A tryptophan, in the company of a histidine and several tyrosines, marked the binding site on L-rhamnose mutarotase from Clostridia, the target of a 67-residue minibinder. All structures and binding effects described here were predicted by computation, and none is an experimental finding.

Target sequence: MERVAFRLKLRPGKKEEYKKMHDEIWPEMLAVLAEAKISNYTIWCSGDDLFGYYEVPDRNHSNRVLASSPVIARWNEVMANIYYPDIDPETGTVREMELMFKYNLTE

Starting binder: QPLSSFFKSEEEYRRALRIIAEVKEKPGDPEEAFEEAAARVREMKAGNPPEEEFRRIMRGLMNSYAQ

Computed backbone of the complex, before any changes:
Amino acid sequence: MERVAFRLKLRPGKKEEYKKMHDEIWPEMLAVLAEAKISNYTIWCSGDDLFGYYEVPDRNHSNRVLASSPVIARWNEVMANIYYPDIDPETGTVREMELMFKYNLTE
Amino acid sequence: QPLSSFFKSEEEYRRALRIIAEVKEKPGDPEEAFEEAAARVREMKAGNPPEEEFRRIMRGLMNSYAQ
């Protein structure tokens, strides 16, 4: 099982909108997450900082599904008013967090 | 980086994301999709950033995951 963590920055005052978008997440988005085989997906918020975590059996598969999805592309467009772009301007890649500790992973 | 570093405004950024979404609605080769998106974004975008920087950012946008 491969593990992905990421962080984002909310635009000022957008926390409730962010939560609502996920509480009312599109059924099409859930279908994409299932196709990517994403599991144990949680997103946490402190102030304007968002932290997400999910698991996939194969990062190559999940990355291909997510990158090729028109549903993801539409979601990115809608969410652009809610958080700042997640692209690292120095590398041109999405920001992911480095795993620093793991304990008692059963699977 | 703030939007003013690469995109002039929030609207310019959203237009870039719309272009990418439109390109991805069509079936086809991923590299052809990238080239179409890059061409359309360059035509729409204010300024004239170096080609290497522009293409690097565009690849990041094309690969960006929803959160």

At the outset, the binder's first helix lay along the target's helical stretch from Pro70 to Asn81. Its third helix met the target loop around Pro89, and its C-terminal tail reached toward the target's Tyr18, His22 and Tyr41, near that tryptophan, Trp75. Each candidate made a substitution in the running best, initially the starting binder, and was compared with it.

S4G removed the side chain of a serine in the binder's N-terminal loop that had no steady target contact. It was predicted to strengthen binding and was carried forward. Glycine made no steady contact either, but the binder's tail shifted, with Tyr65 gaining a hydrogen bond to target Glu96 and Ala66 meeting target Leu8 and Tyr83. Added backbone freedom may have helped, though the local contacts did not explain the gain.

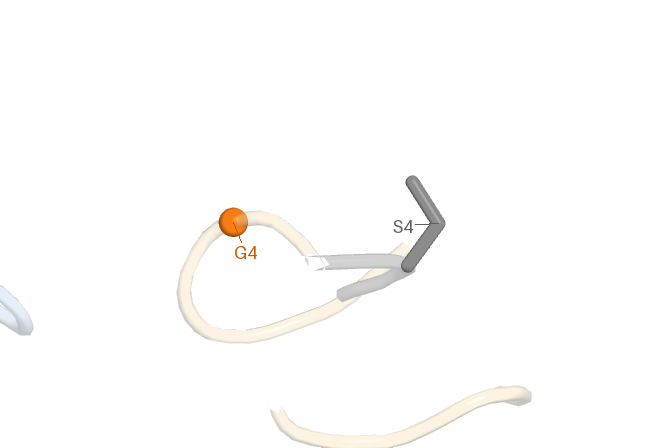
S4G with the old binder laid onto the new pose, old in gray and new in orange; target residues, blue in close-ups, were too distant to draw. The close-ups each come from a single predicted structure, whose polar contacts are dashed; the text counts only contacts that most of the models share.

Q67F replaced the binder's C-terminal glutamine, which packed against the target's Met29, Tyr41 and Trp75 and hydrogen-bonded to Tyr41. Predicted binding strengthened, and this candidate, carrying S4G+Q67F, became the running best. The phenylalanine kept that packing and added target His22 and Leu33, while its backbone hydrogen-bonded to target Tyr18 and His22. An aromatic ring probably suited this largely nonpolar pocket well enough to outweigh the lost bond to Tyr41.

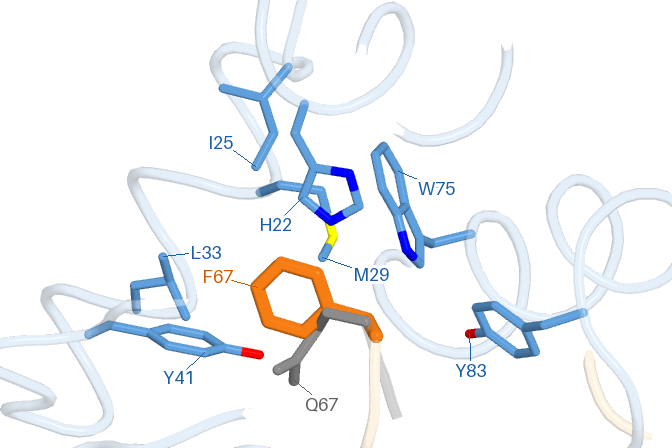
Q67F among target His22, Met29, Leu33, Tyr41 and Trp75.

L3E put an acid in the binder's N-terminal loop, where leucine had rested on target Pro85 and Ile87. The model predicted much weaker binding, and leucine was retained. Glutamate found no steady contact, presumably because a charged group gained little from leaving water for this hydrophobic patch.

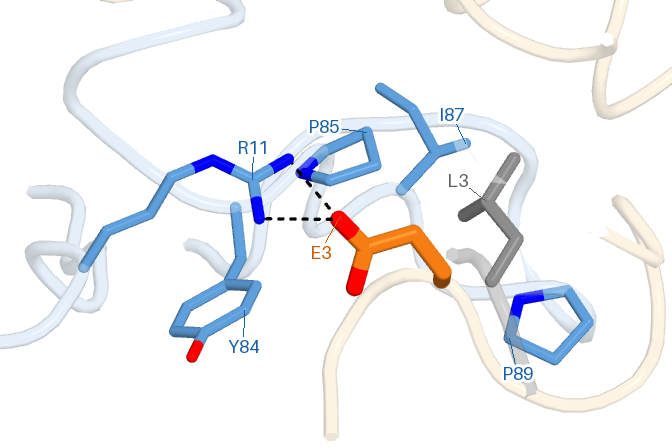
L3E near target Pro85 and Ile87.

Y13W enlarged a ring on the binder's first helix that packed on target Pro85. Binding was predicted to weaken sharply, so the substitution was dropped. Tryptophan still touched Pro85 and also reached target Ala80, but binder Ser64 lost its hydrogen bond to target Asp86 and binder Tyr65 left target Tyr54. The larger ring may have pushed the binder out of its fit.

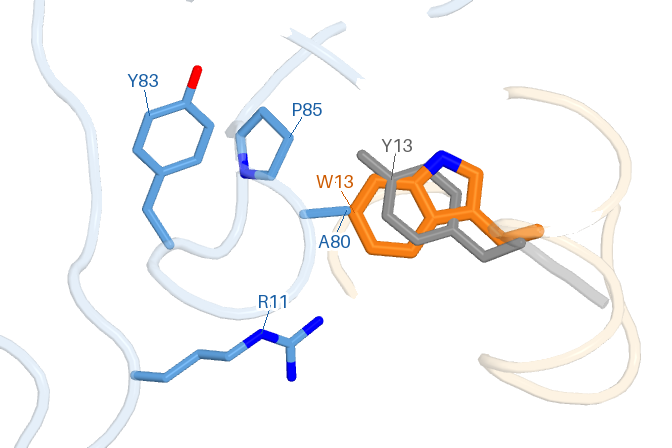
Y13W beside target Ala80 and Pro85.

L61Y exchanged a leucine on the binder's third helix that leaned against target Ile87. Predicted binding was essentially unchanged, and the running best stood. Tyrosine packed on the same isoleucine, suggesting that either an aliphatic or an aromatic group could cover it.

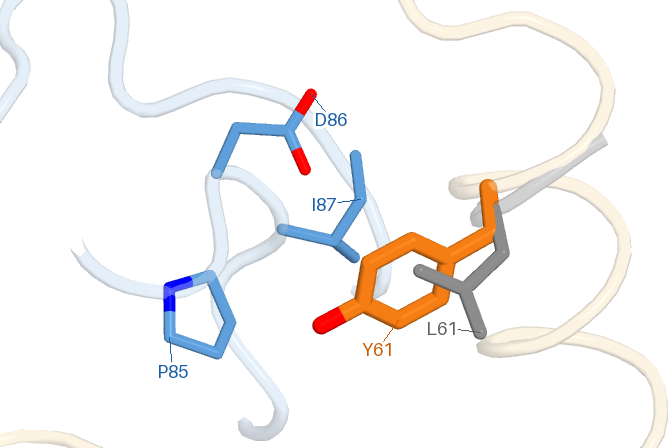
L61Y next to target Pro85, Asp86 and Ile87.

S64L altered the binder's tail, where serine hydrogen-bonded to target Asp86. This candidate was predicted to weaken binding and was set aside. Leucine packed on target Asn76 and Ile87 and bonded to Asn76 through its backbone, but the Asp86 bond was gone. The position seemed poorly suited to a larger, nonpolar side chain.

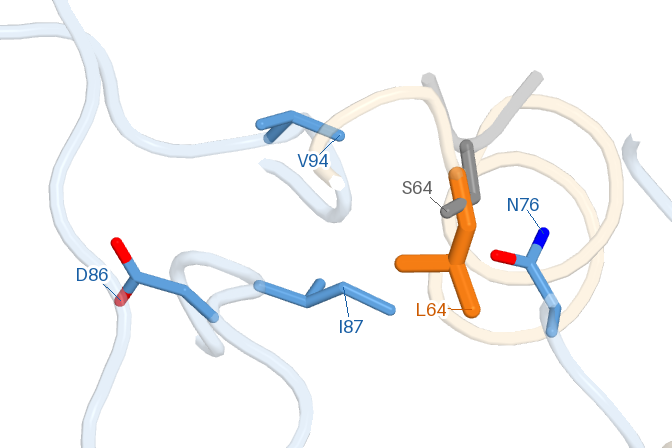
S64L with target Asn76, Asp86 and Ile87.

K24N shortened a lysine on the binder's first helix that hydrogen-bonded to the backbone of target Ala67 and packed on target Pro70. Weaker binding was predicted, and lysine stayed. Asparagine preserved the hydrogen bond but touched target Ser68 instead of Pro70. Lysine's long carbon chain had probably provided useful cover for the proline.

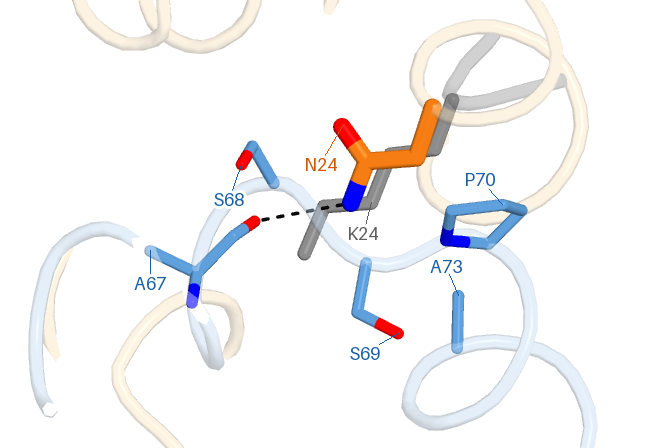
K24N near target Ala67, Ser68 and Pro70.

E25K reversed the charge of the adjacent binder glutamate, which packed on target Pro70 and formed a salt bridge with target Arg74. It was predicted to weaken binding and went no further. Lysine only grazed Pro70, and the likely cost was replacing an attractive charge pair with neighboring positive charges.

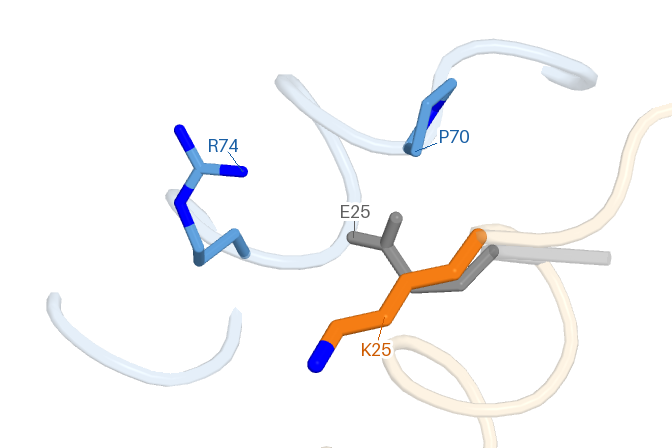
E25K opposite target Pro70 and Arg74.

E10Q neutralized a glutamate on the binder's first helix that was salt-bridged to target Arg11. Modelled binding weakened, leaving the running best in place. Glutamine hydrogen-bonded to and packed against target Arg11 and Asn81, while binder Arg14 lost its own bond to Asn81. These neutral contacts apparently could not make up for the charge pair.

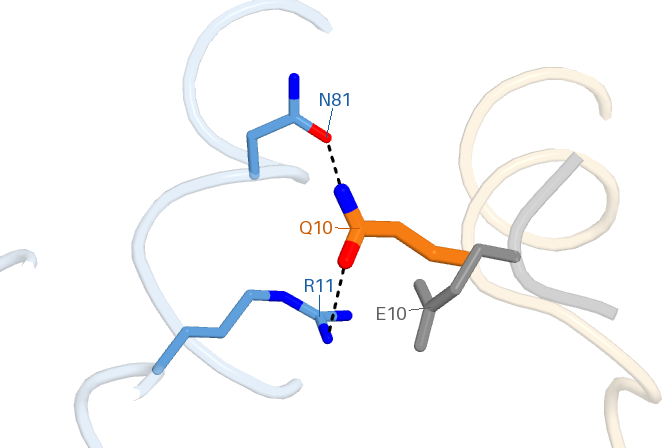
E10Q with target Arg11 and Asn81.

S64N offered an amide in place of the binder hydroxyl that bonded to target Asp86. The substitution was predicted to weaken binding and was not kept. Asparagine maintained that bond and touched target Ile87, yet binder Tyr65 lost target Tyr54 and binder Phe67 lost its backbone bond to target Tyr18. Taken with the leucine result, this suggested that the tail needed a small residue here, and that polarity alone was insufficient.

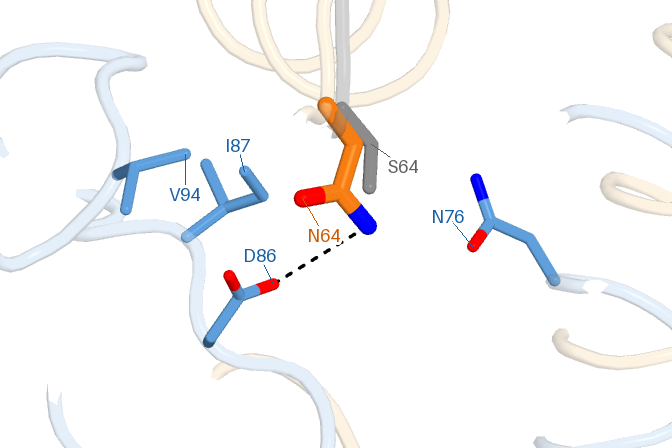
S64N beside target Asp86 and Ile87.

L17T changed a leucine on the binder's first helix that lay against target Glu77. The prediction was for weaker binding, so leucine remained. Threonine still touched Glu77, but binder Arg14 lost its bond to target Asn81 and binder Lys24 slipped off target Pro70. A shorter, beta-branched residue, less favorable in helices, may have unsettled this face.

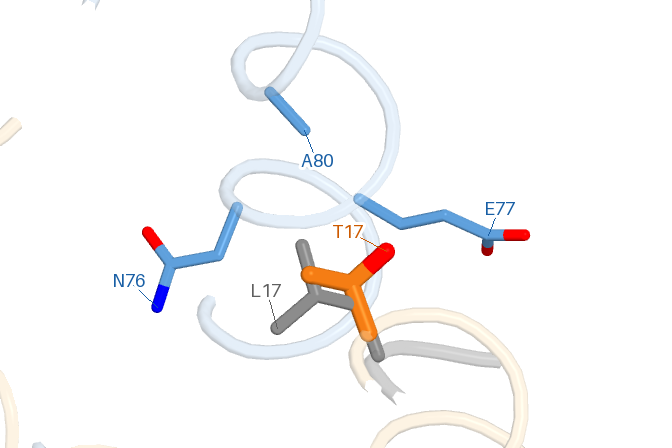
L17T near target Asn76, Glu77 and Ala80.

F67W enlarged the binder's terminal ring, which sat among target His22, Met29, Leu33, Tyr41 and Trp75. Binding was predicted to weaken, and phenylalanine was kept. The indole reached target Leu66 and Ile72 but gave up Trp75 and both the packing and the backbone bond with His22. The pocket appeared to fit a single ring better than a fused pair.

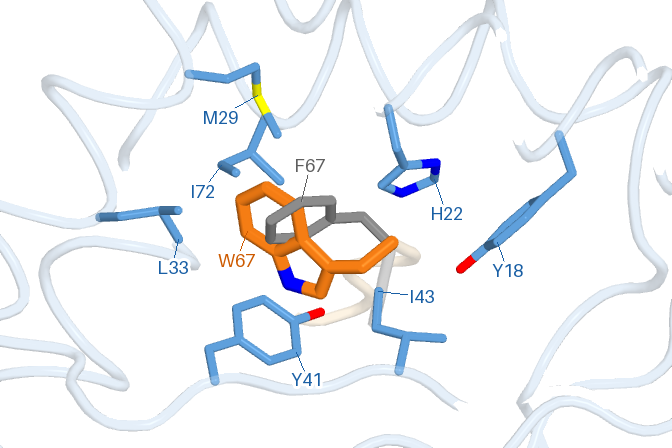
F67W among target Tyr18, His22, Met29, Leu33, Tyr41 and Ile72.

P2S replaced a proline near the binder's N-terminus that only brushed target Pro85. Predicted binding weakened, and the candidate was discarded. Serine packed on Pro85 and nothing was lost elsewhere, so the contacts did not account for the result. Proline's rigidity may have helped hold the loop.

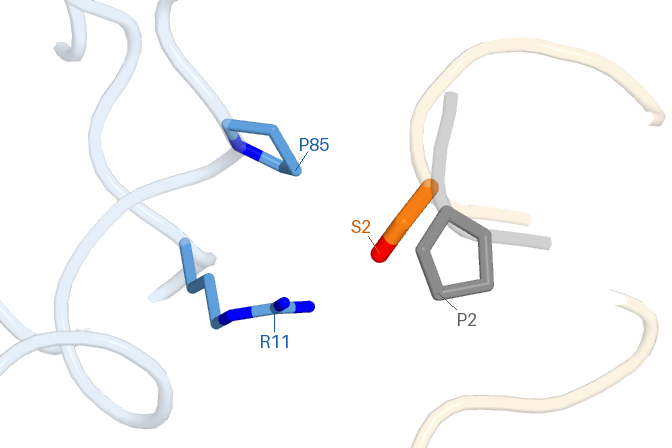
P2S near target Arg11 and Pro85.

Y13A stripped away the binder ring that rested on target Pro85. A large weakening of binding was predicted, and tyrosine stayed. Alanine had no steady contact, and binder Arg56 lost its packing along target Glu90, Thr91 and Gly92. With both a larger and a smaller residue faring poorly, tyrosine's size seemed important for seating the binder.

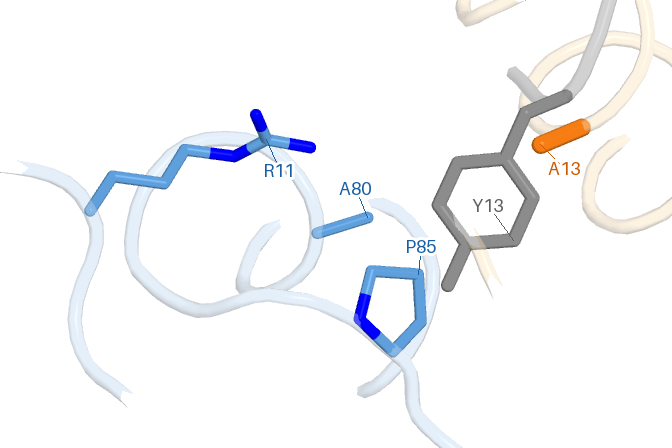
Y13A with target Arg11, Ala80 and Pro85.

A66R lengthened a binder tail residue that packed on target Phe6, Leu8 and Asp86 and bonded through its backbone to target Tyr83. It left predicted binding about the same and was not adopted. Arginine kept those contacts and added a hydrogen bond to target Tyr54 and a salt bridge with target Glu96. Binder Tyr65, however, lost its Tyr54 packing and Glu96 bond, so the arginine may simply have taken over its neighbor's partners.

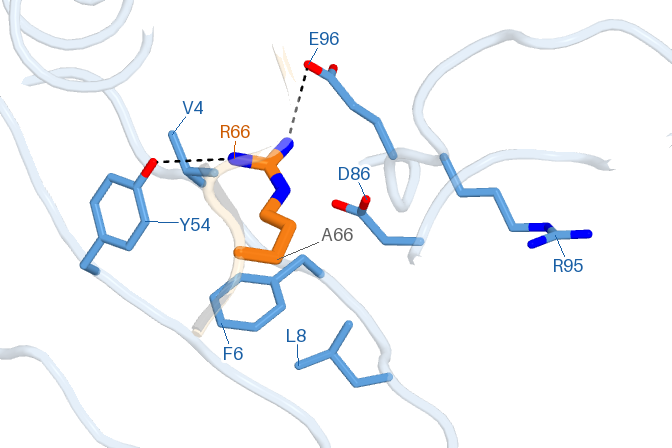
A66R among target Phe6, Leu8, Tyr54, Asp86 and Glu96.

I20D introduced an acid on the binder's first helix, where isoleucine had scarcely reached target Ala73. This was predicted to weaken binding, and the running best was unchanged. Aspartate's contact was equally marginal and offered no direct explanation. Its low helix propensity, or lost packing within the binder, could have been responsible.

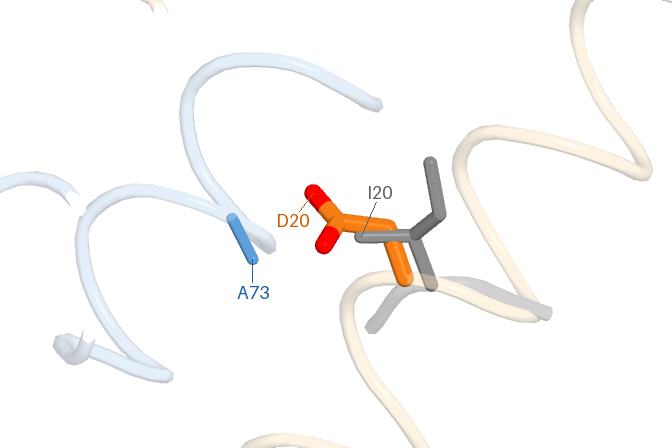
I20D near target Ala73.

E10D shortened the binder acid that paired with target Arg11. No appreciable change in binding was predicted, and glutamate was retained. Aspartate formed the same salt bridge. Set beside the glutamine result, this implied that negative charge mattered more here than length.

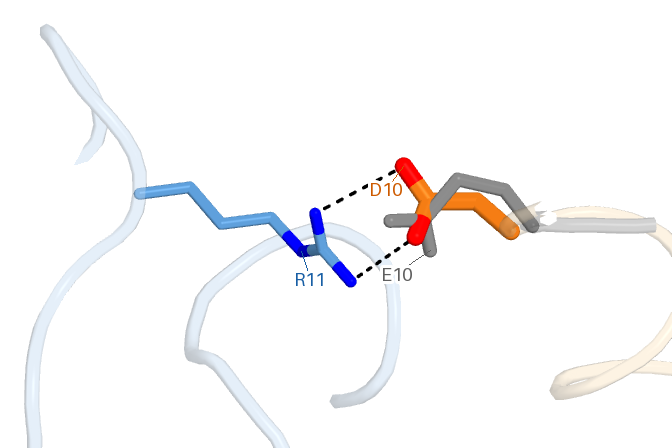
E10D opposite target Arg11.

G60P placed proline in the binder's third helix, at a glycine in faint contact with target Ile87 and Gly92. The model predicted weaker binding, so glycine remained. Proline only skimmed target Pro89, Thr91 and Gly92, while binder Arg56 lost its bond to the Pro89 backbone and binder Leu3 left target Pro85. Lacking a backbone amide hydrogen, proline probably distorted the helix.

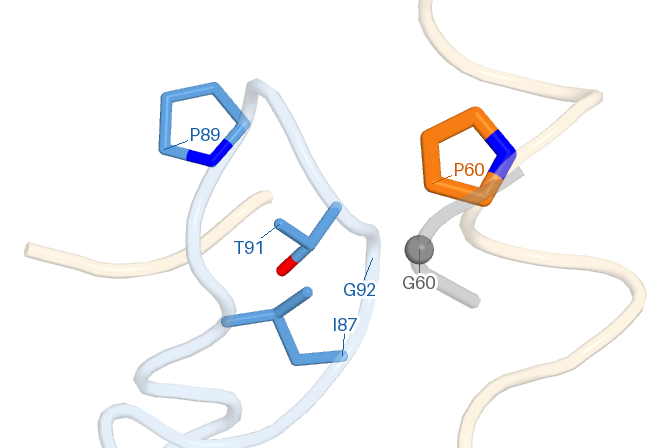
G60P beside target Ile87, Pro89, Thr91 and Gly92.

E25W put a large aromatic group in place of the binder glutamate that touched target Pro70 and paired with target Arg74. Binding was predicted to weaken greatly, and the substitution was rejected. Tryptophan packed on both residues but could not form the salt bridge, and binder Tyr65 lost target Tyr54 and Val94. As with lysine, losing the negative charge was the likely problem, perhaps compounded by bulk.

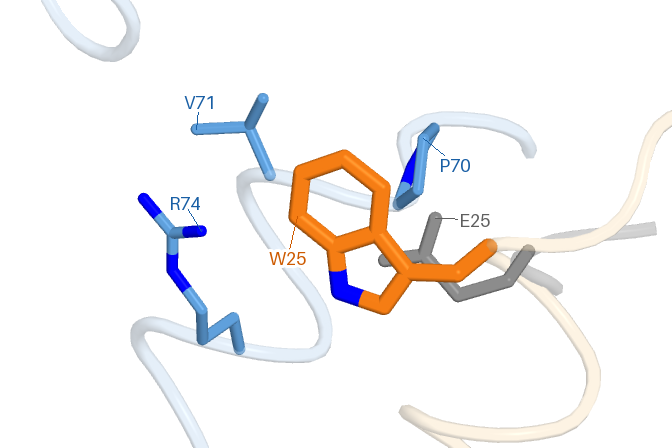
E25W against target Pro70, Val71 and Arg74.

The best design overall was S4G+Q67F. It was predicted to bind much more strongly than the starting binder, and its interface was modelled with confidence.

Final binder: QPLGSFFKSEEEYRRALRIIAEVKEKPGDPEEAFEEAAARVREMKAGNPPEEEFRRIMRGLMNSYAF

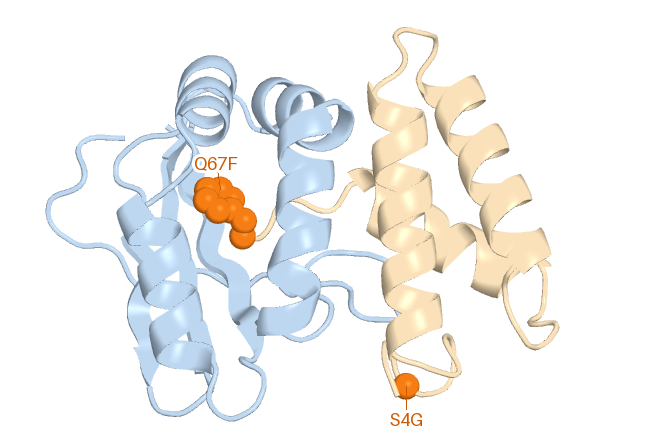
The final complex, with the target pale blue, the binder pale orange and side chains that differ from the start shown as orange spheres.

For this target, the predictions favored phenylalanine at binder position 67, filling the pocket of target His22, Met29, Leu33, Tyr41 and Trp75 better than glutamine or tryptophan. They favored a small serine at binder position 64, bonded to target Asp86. Between these, binder Tyr65 and Ala66 covered the target's strands, and arginine at 66 brought no net gain.

The patch at target Pro85 and Ile87 called for nonpolar cover from binder Leu3 and Tyr13, with leucine or tyrosine acceptable at position 61. Along the binder's first helix, the predictions favored acids at positions 10 and 25, facing target Arg11 and Arg74, with Leu17 against target Glu77 and the long Lys24 over target Pro70. Binder Pro2, Gly4, Ile20 and Gly60 were preferred to the alternatives tried despite little or no target contact.

The changes most to be avoided, by prediction, were an acid at binder position 3, a much larger or smaller residue at 13, and tryptophan at 25. New contacts alone were a poor guide, since several candidates gained them while disturbing the tail or giving up a salt bridge.